The target is an actinomycete protein annotated as polyketide cyclase / dehydrase and lipid transport.

Target sequence: MITVDHVAGFPHAPGTVFAVLSDIAGYPAWQSDVLEARVEGPLREGAPVSQVRKVMGRRTELDLTVDDYVPGEQITLRTAPGARPGVTQKYAVRQSGDGCEVEFRLELDGVPRMAEHLVRAQLGKQVPLLFERLGALLEA

Starting nanobody, numbered sequentially along the chain: QLQLVESGGGLVQAGGSLRLSCTASGSYLVIGWFRQGPGKEREFVAYIIASDGAIYYADSVKGRFTISRDNAKNTLYLQMNSLKSEDTAVYYCAAVDSANIFYAVWGKGTRVTVSS

Co-folded model of the target and the binder:
């Protein structure tokens, strides 16, 4: 299993930033590898989520569920047990000074052992860029 | 579809050397060697990342095994020196290509037996 953690600070109120993090349909605006995303019904614990991502030039469809949801504070998107790939996306926001701090964790399962170093290196480079794009979106 | 063919396995005495080969039918992102000893789980031995040539070894083989490539022949090598009885295993060539990074392609394996 590959785990990537990232922490980013923003000069915006936690609720403002969390509104964007929990706007699943809006993910393509700042997550450059997301082509489509949607939540079925109201955003709540257990809500079904679908994402279409471009992975290495190929369209990959993910079926996820909302988990660990605390409005204004945290949200997790998680594939079903045994899914391949197994994906978990965790977002948490806390007050930091006059702004906030976002903690992000990506867990990726089902990557072959020999590809783990390559995938970890690529994600470690790309994840910070996603949060730079989030910052740009928030200033618009 | 990427295919991998290993060769070079055999019987060798402890302290000896052997070179394994793996010919790939196409391009890959990562290629390397795994092994499975009697009654053991398959374990990582070494791999090369195609784009930058970075090489990674399992601790158990560092300093004794050398992985290399001949790109003109699309062939991967494993030079195994100072062989020990613990190195007895079926050695598998494996690769990941861009068609699906979540699945490795495996060769059929080549048997190495190290006699004491």
């Amino acid at each position: 299993m590959i785990t990537v953690d990232h922490v980013a600070g923003f000069p915006h109120a936690p609720g403002t930033v969390f509104a964007v993090l929990s706007d699943i349909a809006g993910y393509p605006a700042w997550q450059s590898d997301v082509l489509e995303a949607r939540v079925e019904g109201p955003l709540r614990e257990g809500a079904p989520v679908s994402q279409v991502r471009k992975v290495m030039g190929r369209r990959t469809e993910l079926d996820l569920t909302v988990d660990d949801y605390v409005p204004g504070e945290q949200i997790t998107l998680r594939t079903a047990p045994g899914a391949r790939p197994g994906v978990t996306q965790k977002y948490a926001v806390r007050q930091s000074g006059d702004g906030c701090e976002v903690e992000f964790r990506l867990e990726l399962d089902g990557v072959p052992r020999m590809a783990e170093h390559l995938v970890r290196a690529q994600l470690g480079k790309q994840v910070p860029l996603l949060f730079e794009r989030l910052g740009a979106l928030l200033e618009a | 579809q990427l295919q991998l063919v290993e060769s070079g396995g055999g019987l060798v005495q402890a302290g000896g050397s052997l070179r394994l080969s793996c010919t790939a039918s196409g391009s890959y992102l990562v290629i390397g060697w795994f092994r499975q000893g009697p009654g053991k789980e398959r374990e990582f031995v070494a791999y090369i990342i195609a784009s930058d040539g970075a090489i990674y070894y399992a601790d158990s083989v560092k300093g004794r095994f050398t992985i290399s490539r001949d790109n003109a022949k699309n062939t991967l090598y494993l030079q195994m020196n100072s062989l020990k009885s613990e190195d007895t295993a079926v050695y598998y060539c494996a690769a990941v290509d861009s068609a699906n990074i979540f699945y490795a392609v495996w060769g059929k394996g080549t048997r190495v037996t190290v006699s004491s």

All structures and outcomes here come from computation, and none has been measured in the lab.

The first mutant, Y56A + F102H, is predicted to bind far worse than the starting nanobody. Binder Tyr56 originally rests against target His117, while Phe102 in CDR3 contacts target Pro85, Leu108 and Val111 and makes a backbone hydrogen bond to Arg84. Alanine removes one aromatic ring, and histidine puts a more polar one beside that nonpolar patch. Either could be costly, but the mutant has no reliable pose to inspect. The starting sequence remains the working design.

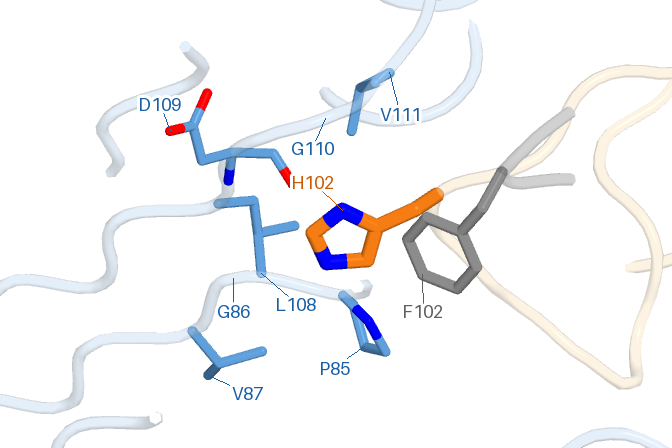
F102H near target Pro85, Leu108 and Val111, with the old side chain gray, the new one orange and target residues blue. Dashes in these pictures mark polar contacts in a single prediction; the description keeps to bonds found in a majority of the models.

With I101R, the modelled interaction gets much weaker. Binder Ile101, also in CDR3, lies against Met56 in a target loop, and the arginine version cannot be placed with confidence. A long, charged side chain is probably a poor partner for that methionine, and isoleucine stays.

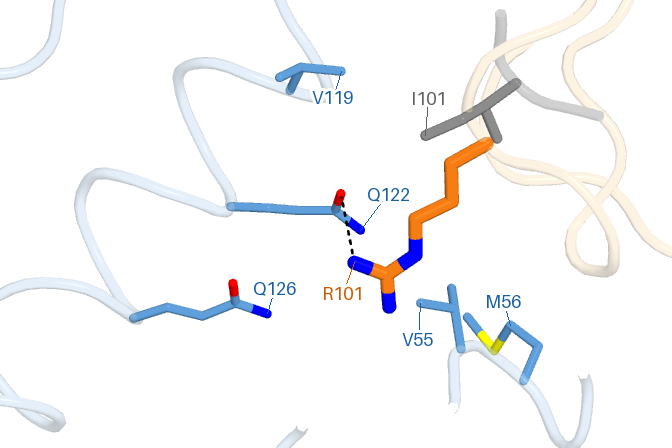
I101R with target Val55, Met56, Val119 and Gln122.

V30T + Y47L is computed to be unfavorable and is dropped. Both binder residues face a target helix: Val30 in CDR1 touches Met114 and Ala115, and framework Tyr47 touches Met114 and His117. Threonine adds polarity at about the same size, while leucine gives up a flat ring. With no dependable pose, this mutant alone cannot tell us which matters.

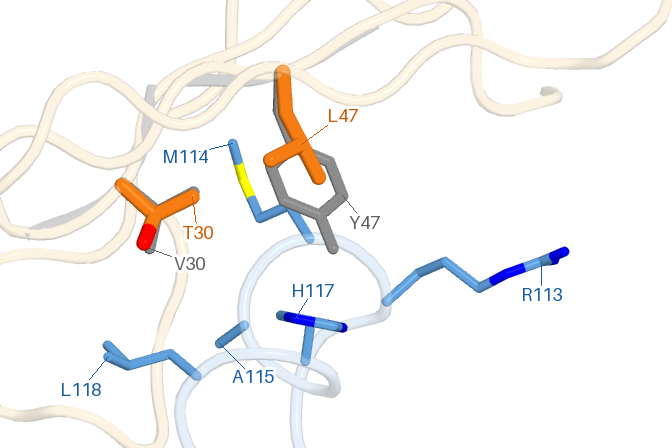
V30T + Y47L laid onto the earlier design's pose, beside target Met114, Ala115 and His117.

V30W + Y47Q + A99Y is predicted to weaken binding greatly. It alters the same two helix contacts, along with binder Ala99, which has a backbone hydrogen bond to target Arg58. No convincing complex emerges. Tryptophan may crowd the helix, and glutamine may cover target Met114 poorly, though the added bulk at 99 could also contribute. The working design is unchanged.

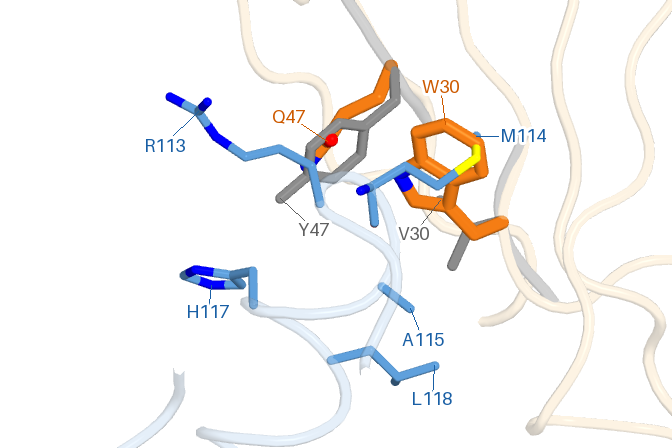
V30W and Y47Q overlaid on the earlier design's pose, with target Met114, His117 and Leu118.

L29F + V96M + S98Y is predicted to be harmful, so it is set aside. Binder Leu29 normally meets target Leu118, Val96 sits against target Pro112, Met114 and Ala115, and Ser98 just grazes target Arg58. All three replacements are larger, which suggests crowding, but the mutant's placement is too uncertain to confirm that.

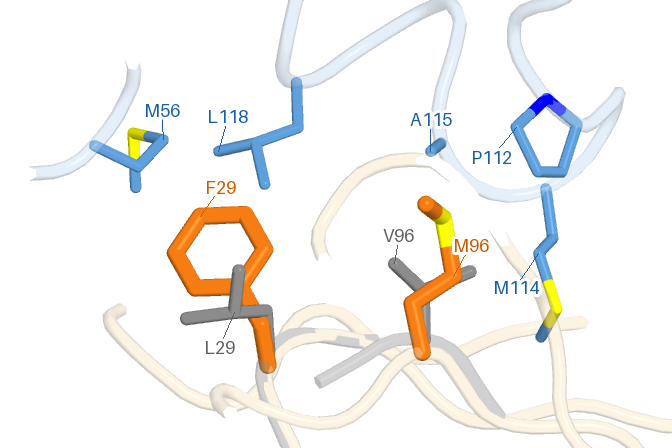
L29F and V96M on the earlier design's pose, near target Pro112, Met114, Ala115 and Leu118.

V30T + A99D + A104Q is predicted to bind better and becomes the working design. Binder Thr30 still touches target Met114 and now hydrogen bonds to its backbone, although the Ala115 contact goes. Binder Gln104 lies against target Pro112 and Met114, which alanine hardly reached. Asp99 retains the backbone hydrogen bond to target Arg58, and its negative charge may suit that neighbor.

The surrounding interface shifts too. Binder Ile101 gains target Ala115 and Val119, Leu29 leaves target Leu118, and Phe102 and Tyr103 lose their contacts with target Arg84. At this point the gain belongs to the three substitutions together.

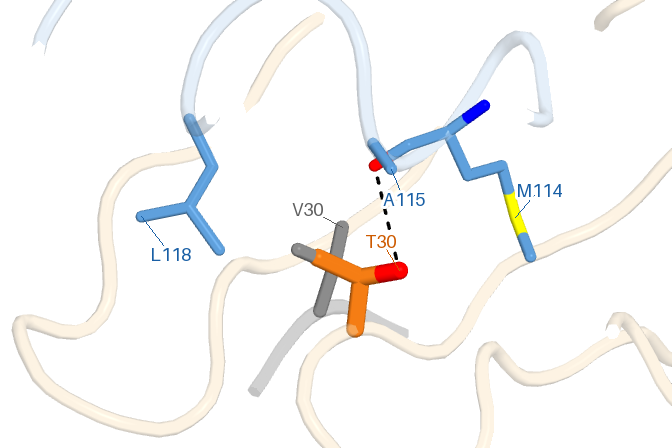
V30T beside target Met114, Ala115 and Leu118.

The modelled interaction gets weaker with V96T + D99E + F102M, and none of the three is kept. Binder Thr96 only brushes target Met114 and Ala115, and Glu99 loses the hydrogen bond to target Arg58. Where Phe102 spans target Pro85, Leu108, Gly110 and Val111, methionine holds only Val111. Each substituted position thus loses contact, and a new contact between binder Ile101 and target Leu118 apparently cannot compensate.

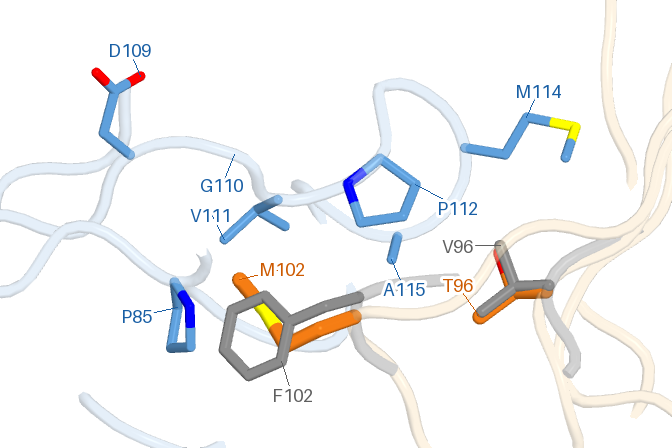
V96T and F102M with target Pro85, Val111, Pro112 and Met114.

F102I on its own is predicted to be very harmful, leaving no trustworthy pose. This isolates the importance of binder Phe102 on the target patch around Pro85 and Val111. Isoleucine is also hydrophobic, so the patch probably needs the reach and flat face of the ring. Phenylalanine stays.

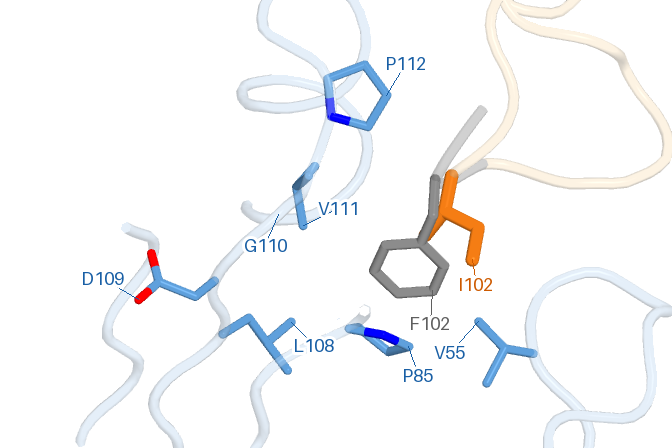
F102I among target Val55, Pro85, Leu108 and Val111.

V96L is predicted to weaken binding. Leucine touches the same target residues as valine, namely Pro112, Met114 and Ala115, but binder Ile101 loses target Ala115 and Phe102 loses target Leu108. My reading is that the extra carbon and different branching nudge the rest of CDR3 out of position. The working design keeps valine.

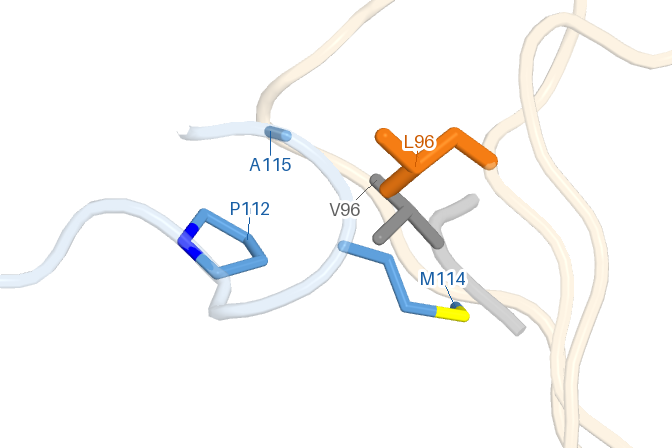
V96L against target Pro112, Met114 and Ala115.

V96F + D99Q + F102Q is computed to be highly unfavorable and is discarded. It puts a large ring where binder Val96 meets the target helix, removes the charge near target Arg58, and offers a polar amide to the patch that Phe102 covers. The new contacts cannot be modelled reliably, but the single substitutions at 96 and 102 make both positions plausible culprits.

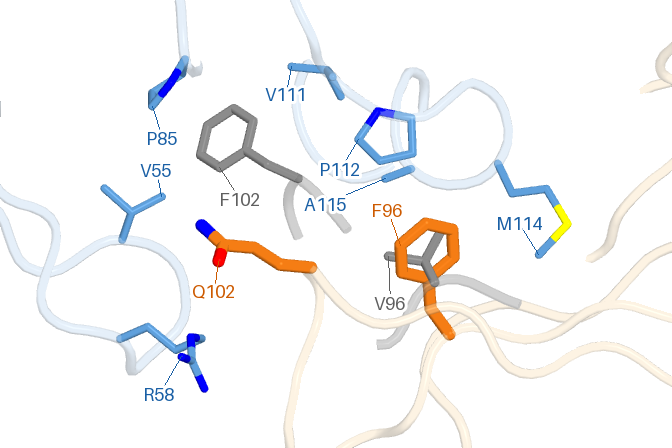
V96F and F102Q near target Pro85, Val111, Pro112 and Met114.

The reversion T30V is predicted to bind worse. Binder Val30 touches target Met114 and Leu118 but cannot make threonine's hydrogen bond to the Met114 backbone, and Ile101 also loses target Ala115. This separates one member of the earlier triple and supports keeping Thr30. Since the two side chains are so similar in shape, the hydroxyl is the likely source of its advantage.

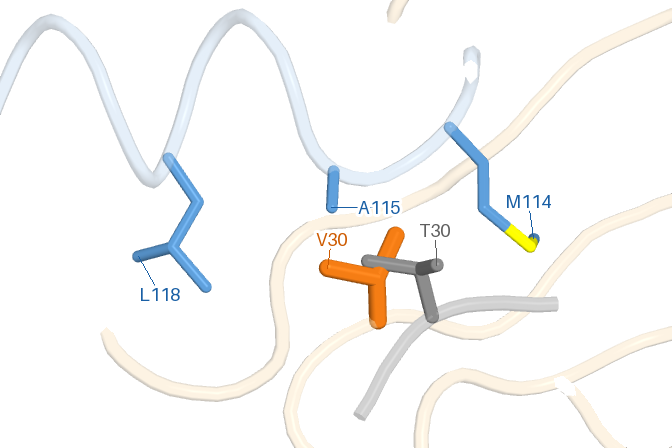
T30V next to target Met114, Ala115 and Leu118.

For Y47I, the modelled interaction gets far weaker. In the working design, binder Tyr47 leans on target Met114 and hydrogen bonds to His117, whereas the mutant finds no well-defined pose. Isoleucine removes the ring and the hydroxyl at once, so this result does not distinguish their contributions. The substitution is not carried forward.

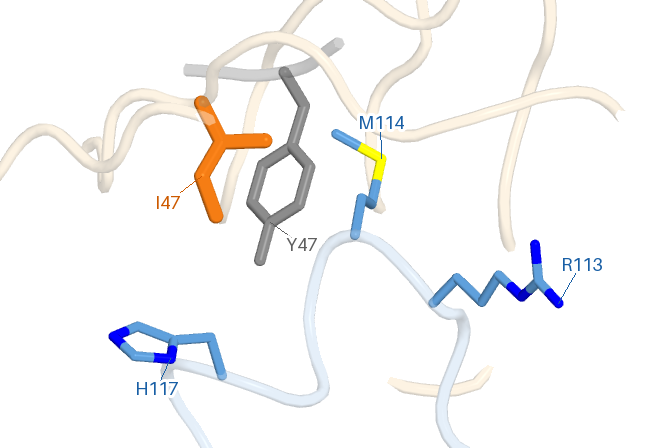
Y47I with target Arg113, Met114 and His117.

I101V is predicted to be helpful and joins the working design. Binder Val101 keeps the contact with target Met56 while giving up Ala115 and Val119, so the contacts do not explain the gain. Taken with the arginine result, it suggests that a compact nonpolar residue suits this position.

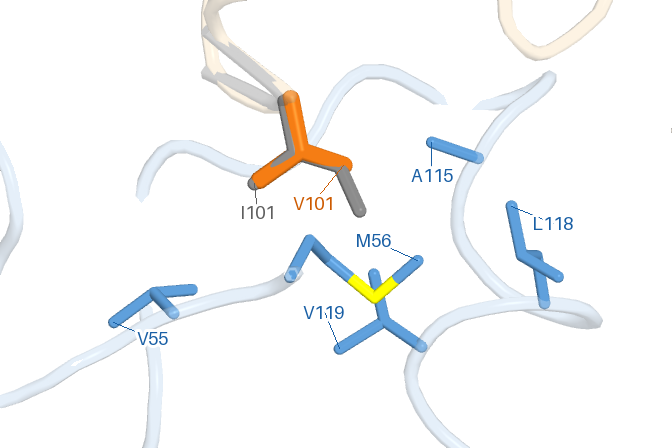
I101V near target Met56, Ala115 and Val119.

Y47F + Y103R is predicted to strengthen binding, and both substitutions are kept. Binder Phe47 stays against target Met114 without the hydrogen bond to His117. Position 103 only skims target Pro112, whether it is tyrosine or arginine. No new contact accounts for the improvement, and neither substitution can take sole credit. Still, comparison with Y47I suggests that the ring is the useful part of residue 47 and the hydroxyl is dispensable.

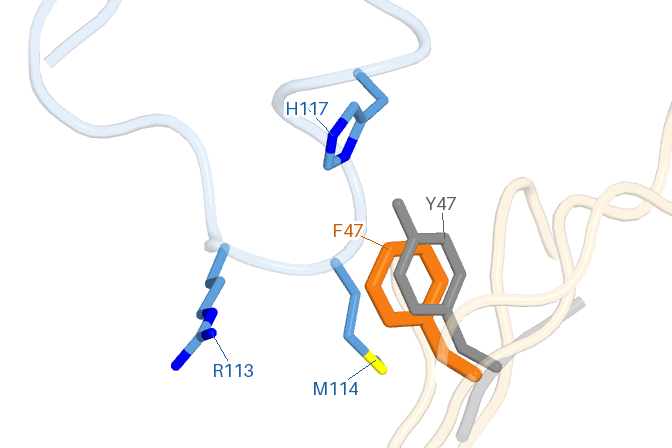
Y47F beside target Arg113, Met114 and His117.

A94W + V96K is predicted to bind much worse and is rejected. Binder Ala94 makes only marginal contact with target Met114, while Val96 nestles against target Pro112, Met114 and Ala115. The mutant has no credible bound arrangement. There may be too little room for tryptophan, and lysine would bring a charge onto a nonpolar surface.

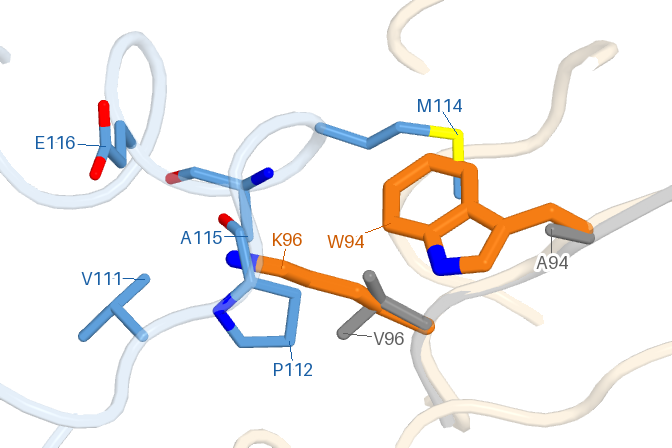
A94W + V96K laid onto the earlier design's pose, with target Pro112, Met114, Ala115 and Glu116.

V96W + R103L is computed to be strongly unfavorable, leaving the working design as it is. Binder Arg103 hardly reaches target Pro112, whereas Val96 sits right against that proline and the adjoining helix. The new pose is uncertain and the substitutions are not separated, but oversized tryptophan is the likelier cause, given that even leucine is unfavorable at 96.

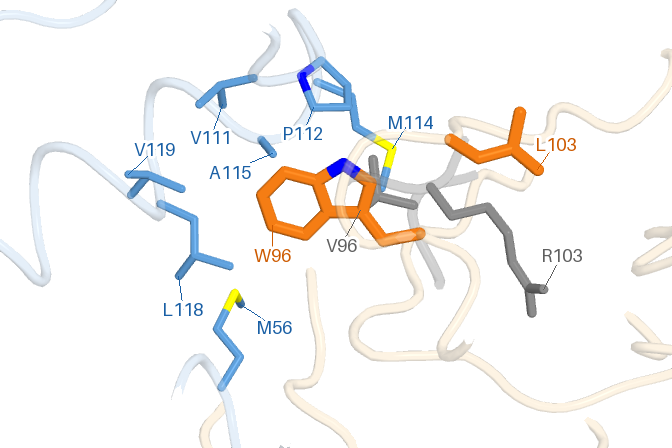
V96W + R103L around target Val111, Pro112, Met114 and Ala115.

The best design overall carries V30T + Y47F + A99D + I101V + Y103R + A104Q. It is predicted to bind far better than the starting nanobody, with moderate confidence in the modelled interface.

Final sequence: QLQLVESGGGLVQAGGSLRLSCTASGSYLTIGWFRQGPGKEREFVAFIIASDGAIYYADSVKGRFTISRDNAKNTLYLQMNSLKSEDTAVYYCAAVDSDNVFRQVWGKGTRVTVSS

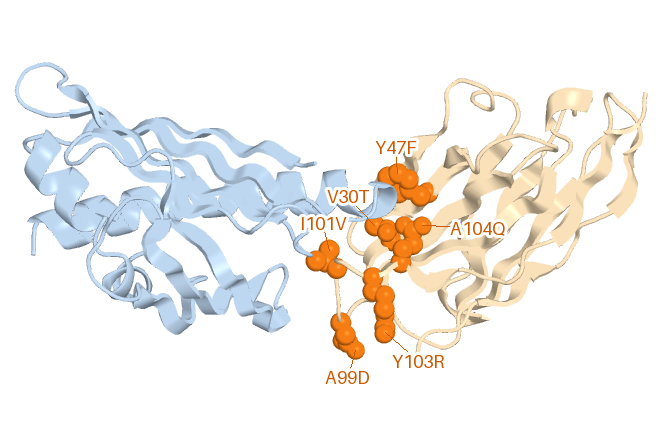
The whole final complex, with the target pale blue, the binder pale orange and side chains that differ from the start as orange spheres.

For this target, the predictions favor a binder that surrounds Met114 with closely fitting side chains, here Thr30, Phe34, Phe47, Val96 and Gln104. They prefer a small hydroxyl-bearing residue at 30 to reach the target backbone, an aromatic ring at 47 and valine at 96. Beside that site, they favor a small hydrophobe at 101 against target Met56, and phenylalanine at 102 across target Val55, Pro85, Leu108, Gly110 and Val111.

In the final model, binder Phe44 also meets target Arg113, Ile49 meets target Leu118, and Asn100 hydrogen bonds to target Arg58, though no mutant tests these positions. Asp99, Arg103 and Gln104 are supported only as parts of favorable combinations. The predictions argue against extra bulk or polarity at 96, arginine at 101, and nonaromatic replacements for the rings at 47 and 102.